# Fitting a minibinder to an archaeal TATA-box-binding protein

The surface this binder covers on an archaeal TATA-box-binding protein is mostly β-sheet, bordered by loops and part of a helix. It offers a strand edge for backbone hydrogen bonds and a spread of hydrophobic side chains, with polar and charged groups among them.

Target sequence: MAKSQSHDSALGKHIVLHPTYRVVNMVASADLSLELDLYGLARLSYDVDYEPEQFPGAILKIHEPKSALLLFKNGKIICTGARTEADVKRSIDQAIDLIKKYKKQQGKAK

Starting binder sequence: QLKFRMGFLNAPGATTLEGLLADALEGNLQAYGVPEEEKERIMEKMREYLEDEKNYDEAGEYLEEVIDELERRENQ

The 76-residue binder pairs a short strand, residues 5 to 9, with the target's Asn25, Val27 and Ser29. Its first and third helices lie against target residues including Phe55, Phe72 and Ile78.

All structures and binding outcomes here are computed predictions, not measurements. Each variant is built on and ranked against the baseline, the best design so far. Substitutions are always in the binder.

## 1. Tyr32→Ala and Leu63→Phe

Tyr32, in the first helix, grazes the target's Ser29, while Leu63, in the third, rests against target Ile78. With both replaced, predicted binding is reduced. No reliable pose emerges, so the cost of removing one ring cannot be separated from that of adding another.

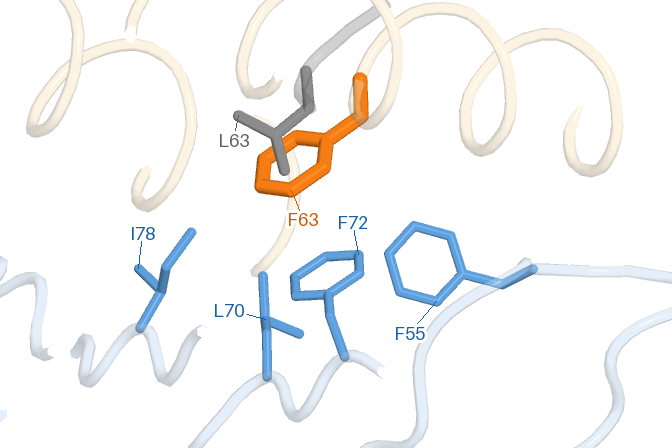
Leu63→Phe, with the old side chain in gray, the new one in orange, and target Phe55, Leu70, Phe72 and Ile78 in blue. These views use one predicted model apiece and draw its polar contacts as dashes; the text follows the consensus of the predictions, so the two can differ.

## 2. Arg5→Thr and Leu20→Phe

Arg5 pairs its backbone with the target's Ser29, and Leu20, in the first helix, nestles against target Ile59 and Ala68. This variant is predicted to destabilize the complex greatly. Its placement is uncertain, though a rigid phenylalanine ring may be too bulky between helix and sheet.

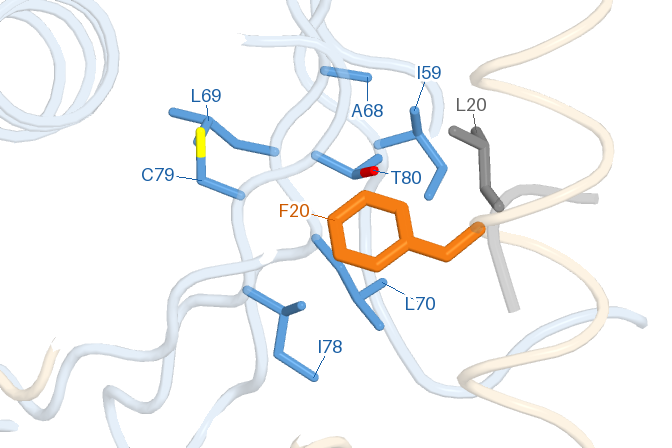
Leu20→Phe among target residues including Ile59, Ala68, Leu70 and Ile78.

## 3. Lys3→Tyr, Phe4→Tyr, Ala11→Trp and Glu61→Tyr

Of these four, only the loop residue Phe4 makes substantial contact, with the target's Ala28, Val88, Lys89 and Ile92. Predicted binding is far weaker, and there is no dependable pose. Several large aromatics may be hard to accommodate, but none can be singled out.

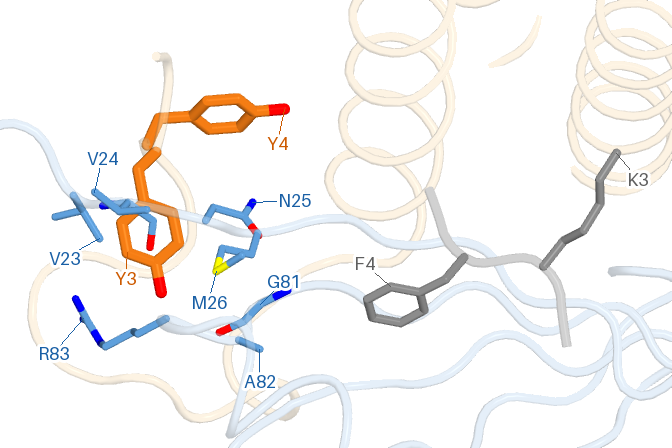
Lys3→Tyr and Phe4→Tyr overlaid on the baseline pose, with target Val23 to Met26 and Gly81 to Arg83.

## 4. Lys3→His and Gly60→Asp

Lys3 skims the target's Ser29 to Asp31, and Gly60, in the third helix, just reaches target Phe55. Predicted binding drops sharply. Without a trustworthy structure, one possible explanation is that aspartate forces a charge against an aromatic surface.

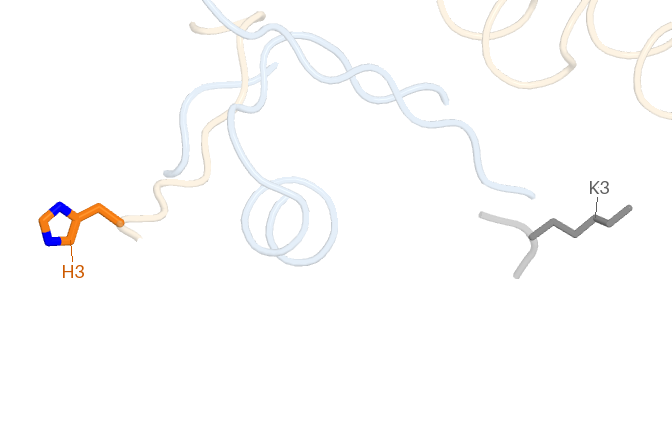
Lys3→His overlaid on the baseline pose, with no target residue near enough to draw.

## 5. Gly27→Ala

The binder's Gly27, in the first helix, lies in light contact with the target's Val27. Adding a methyl group is predicted to destabilize the complex. The pose is unresolved, but since alanine usually suits helices, crowding seems a likelier cause than a weakened helix.

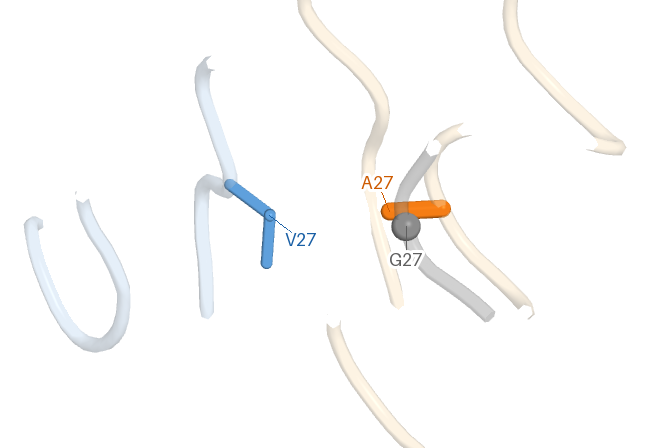
Gly27→Ala beside the target's Val27.

## 6. Asn10→Pro

Asn10 follows the binder's strand and brushes the target's Arg22 and Val23. With proline here, predicted binding is weaker, and the binder cannot be placed with confidence. Proline restricts the backbone and lacks an amide hydrogen, either of which could disturb this loop.

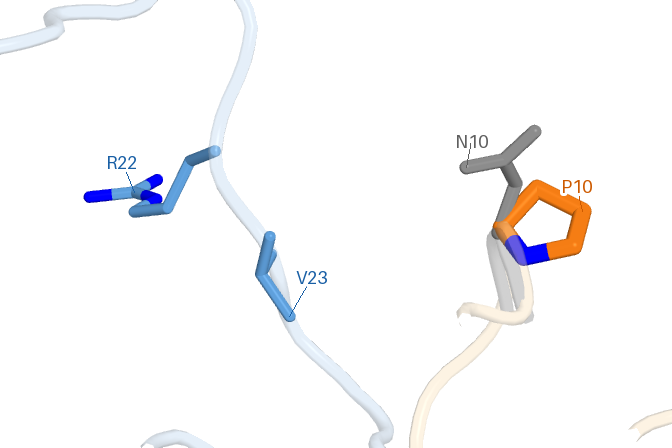
Asn10→Pro near target Arg22 and Val23.

## 7. Gly7→Leu

Gly7 sits mid-strand, hydrogen-bonded backbone to backbone with the target's Val27. Predicted binding is greatly reduced by this single substitution. No clear pose shows why, but the paired strands may leave no room for a branched side chain.

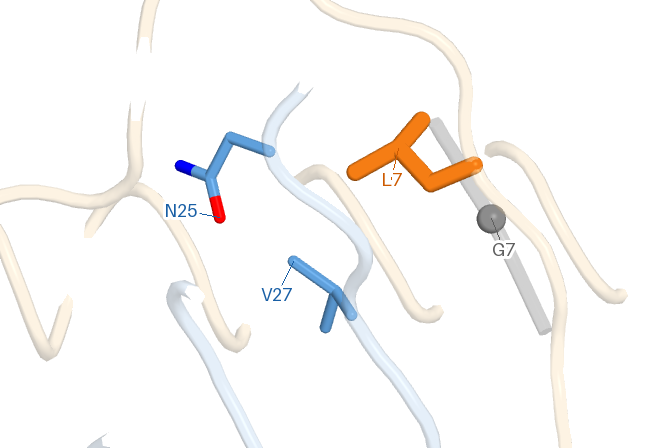
Gly7→Leu overlaid on the baseline pose, with target Asn25 and Val27.

## 8. Leu20→Met

Leu20 contacts the target's Ile59 and Ala68. Methionine leaves predicted binding essentially unchanged, so the starting design remains the baseline. The new residue keeps only the Ile59 contact, suggesting that a flexible hydrophobic chain of similar size is an adequate stand-in.

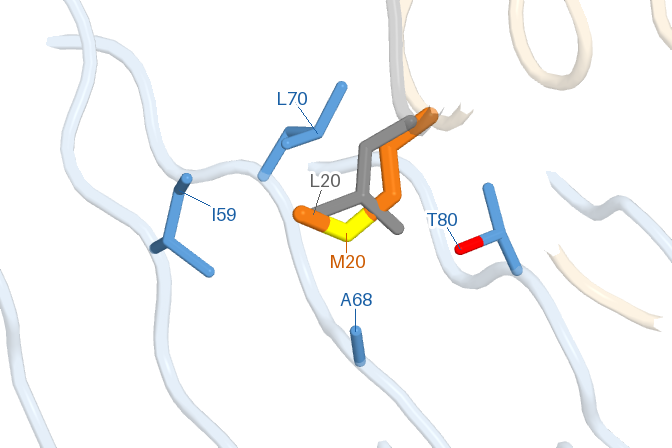
Leu20→Met with target Ile59, Ala68, Leu70 and Thr80.

## 9. Leu21→Ile

Leu21, in the first helix, leans on the target's Phe55. Its isomer isoleucine is predicted to stabilize the complex greatly, and this variant becomes the baseline. Ile21 meets the same ring, so the contacts do not explain the gain. Branching closer to the backbone may give a snugger fit.

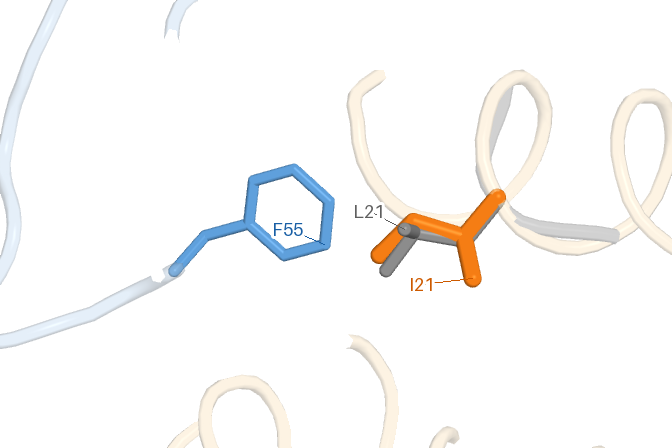
Leu21→Ile against target Phe55.

## 10. Phe4→Ile, Tyr56→Pro, Gly60→Ala and Glu64→Met

Phe4 lies against the target's Ala30, Val88, Lys89 and Ile92. In the third helix, Tyr56 meets target Gln54, Gly60 grazes Phe55 and Pro56, and Glu64 contacts Phe72. Predicted binding is reduced, and the set is dropped.

Ala60 now presses on target Phe55 and Pro56, and Met64 adds Lys76, but Ile4 keeps only Ile92. The target's Gln54 loses its packing with binder Leu17, its hydrogen bond with Asp57 and most of its contact with position 56. That loosening may outweigh the gains.

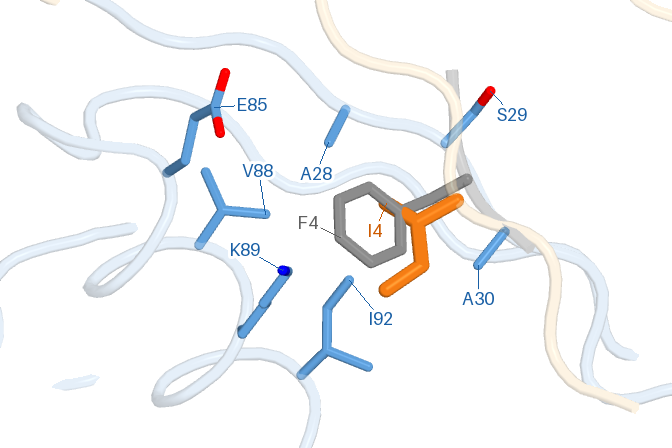
Phe4→Ile with target residues including Ala30, Val88, Lys89 and Ile92.

## 11. Gly13→Pro and Glu64→Leu

Gly13, in a loop, lightly touches the target's Val24, Asn25 and Gly81, while Glu64 lies on target Phe72. Predicted binding is improved, and both substitutions enter the baseline.

Pro13 settles against target Asn25 and Gly81, and Leu64 spans Phe72 and Lys76, although some contacts near the binder's N-terminus fade, including Arg5's backbone bond. Proline may steady the loop, and leucine probably suits an aromatic neighbor better than glutamate does. Their separate contributions are unknown.

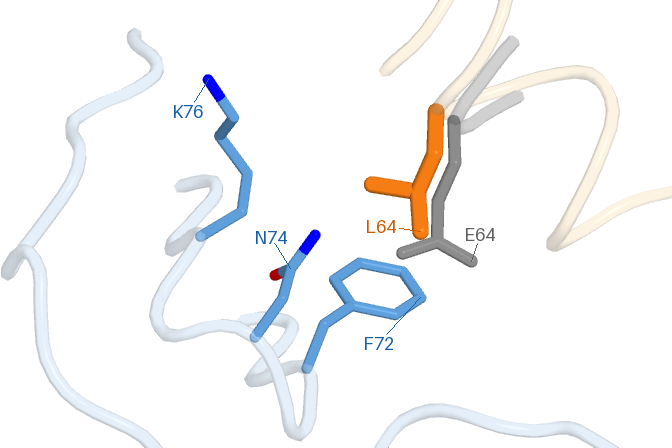
Glu64→Leu with target Phe72, Asn74 and Lys76.

## 12. Met6→Tyr, Leu9→Gly, Ile21→Leu and Tyr56→Asn

Met6 touches the target's Met26, Glu85 and Val88. Leu9 bonds to the backbone of target Asn25 and packs against it and Val27. Ile21 and Tyr56 contact target Phe55 and Gln54, respectively. Together, the substitutions make predicted binding much weaker.

Tyr6 loses target Met26, Gly9 gives up both packing and backbone pairing, and Asn56 scarcely reaches Gln54. Binder Ala11 and Pro13 also let go of target Asn25. A frayed strand end probably contributes, as does undoing the favorable Leu21→Ile.

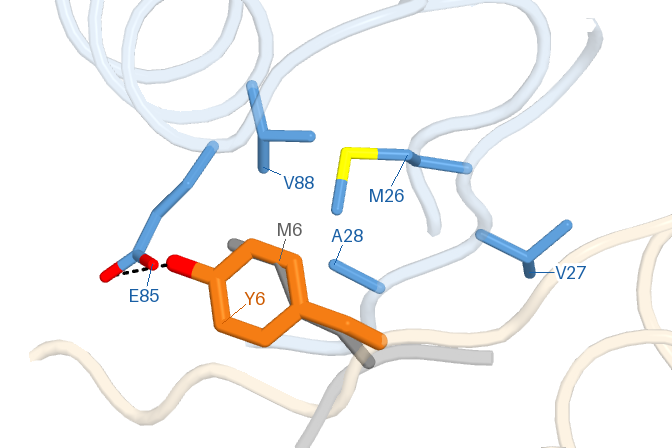
Met6→Tyr with target residues including Met26, Glu85 and Val88.

## 13. Leu2→Ile and Tyr56→Asn

Leu2, in the opening loop, contacts the target's Leu32, and Tyr56 rests on target Gln54. The pair is predicted to destabilize the complex severely. Neither new residue holds a steady contact, the binder shifts, and its Met6, Leu17 and Leu20 each lose some packing. One or both original residues may help hold the binder in position.

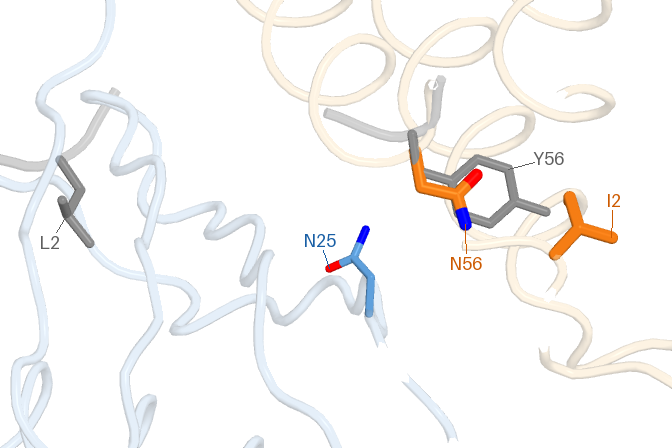
Leu2→Ile and Tyr56→Asn, with the baseline binder overlaid on the new pose and target Asn25 drawn.

## 14. Arg5→His and Leu64→Phe

In this baseline, Arg5 only skirts the target's Val27 to Ser29, while Leu64 covers target Phe72 and Lys76. Predicted binding is weaker. His5 restores the backbone bond to Ser29 and Phe64 keeps both partners, but binder Ile67 loses target Ile78. The larger ring may prop the third helix away from the sheet.

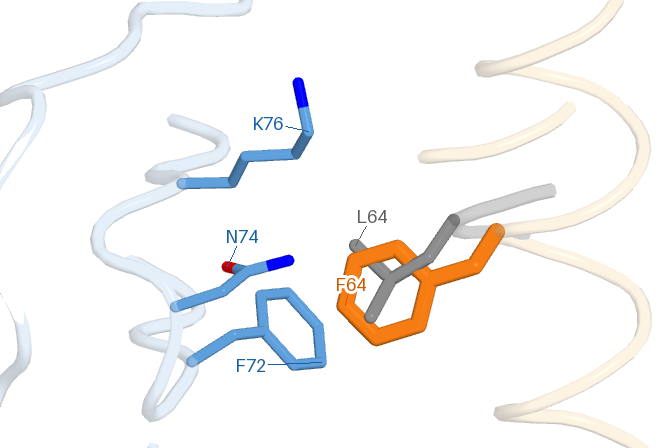
Leu64→Phe with target Phe72, Asn74 and Lys76.

## 15. Asn28→Ser, Glu61→Asp, Leu63→Tyr and Glu71→Asp

Asn28, in the first helix, hydrogen-bonds to the target's Ser29. In the third, Glu61 has no steady partner, Leu63 contacts target Ile78, and Glu71 forms a salt bridge with Lys76. This combination reduces predicted binding.

Ser28 loses the hydrogen bond, and Asp71 keeps the salt bridge but sits near the target's like-charged Asp31. Tyr63 adds target Phe72, while binder Ile67 trades Ile78 for Lys76. Repulsion or reshuffled packing could be responsible.

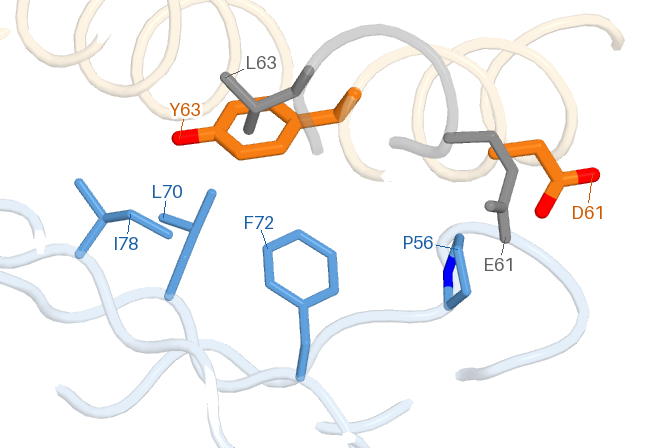
Leu63→Tyr and Glu61→Asp with target Pro56, Leu70, Phe72 and Ile78.

## 16. Asp57→Lys

Asp57, early in the third helix, makes glancing contact with the target's Pro52, Gln54 and Pro56. After the charge reversal, predicted binding is about the same, and the baseline stays. Lys57 lies along target Glu53 and Gln54 and bonds to the latter's backbone, so extra modeled contacts need not bring a benefit.

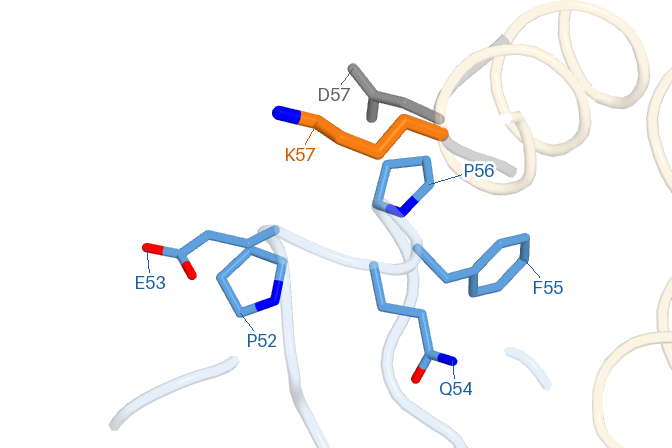
Asp57→Lys beside target Pro52 to Pro56.

## 17. Phe4→Ile, Phe8→Lys, Asn28→Ala and Glu53→Pro

Phe4 contacts the target's Ala28, Ala30, Val88 and Ile92, and Phe8 covers target Val23 and Val24. Binder Asn28 bonds to target Ser29, and binder Glu53, in a loop, brushes Gln54. Predicted binding is stronger, and all four substitutions are kept.

Ile4 retains only target Ile92, and Lys8 lies against Met26 despite the like-charged Arg22 nearby. The binder's Ala28 and Pro53 make little or no contact. Elsewhere, Arg5 regains its backbone bond, Leu2 adds target Ala30 and Leu63 adds Phe72, while Leu20 loses Ile59. The binder may seat better overall, but these mixed changes point to no single cause.

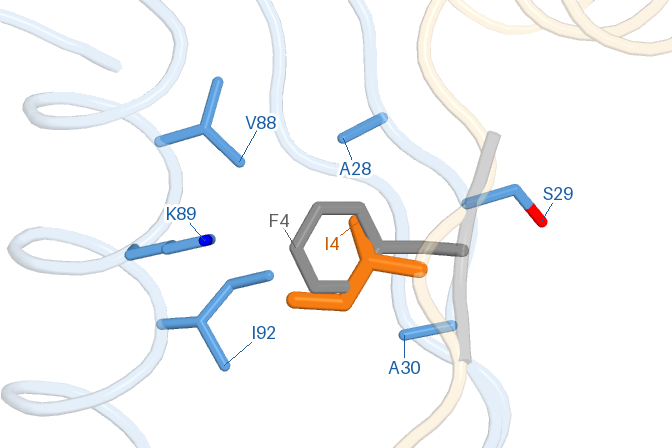
Phe4→Ile with target residues including Ala28, Ala30, Val88 and Ile92.

## The resulting design

Variant 17 ranks best overall, with predicted binding far stronger than at the start. It carries Phe4→Ile, Phe8→Lys, Gly13→Pro, Leu21→Ile, Asn28→Ala, Glu53→Pro and Glu64→Leu.

Final binder sequence: QLKIRMGKLNAPPATTLEGLIADALEGALQAYGVPEEEKERIMEKMREYLEDPKNYDEAGEYLLEVIDELERRENQ

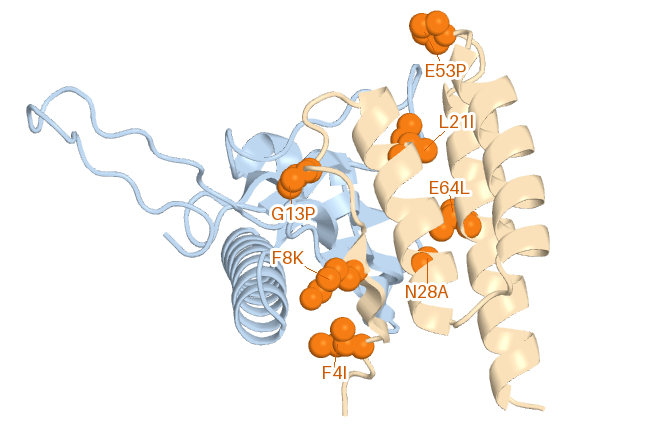
The whole final complex, with the target in pale blue, the binder in pale orange and side chains that differ from the start as orange spheres.

## What this target wants from a binder

The predictions favor a strand whose positions 5, 7 and 9 pair with the target's Ser29, Val27 and Asn25, with glycine at 7 and hydrophobic side chains at 6 and 9. Proline at 13 fits the following loop, though it is tested only alongside Leu64.

On the helices, they favor medium-sized aliphatic side chains. Isoleucine at 21, against target Phe55, has the clearest support. Leucines at 63 and 64 and isoleucine at 67 cover target Phe72 and Ile78. Around this core, the best design keeps Leu2 on target Leu32, Tyr56 on Gln54, and acidic residues at 68 and 71 beside Lys76.

The predictions disfavor adding side chains at the binder's Gly7 or Gly27, or placing proline at 10. With less certainty, because these changes come in combinations, they also argue against aromatic rings at 20, 63 and 64, aspartate at 60, and giving up Leu9 or Tyr56.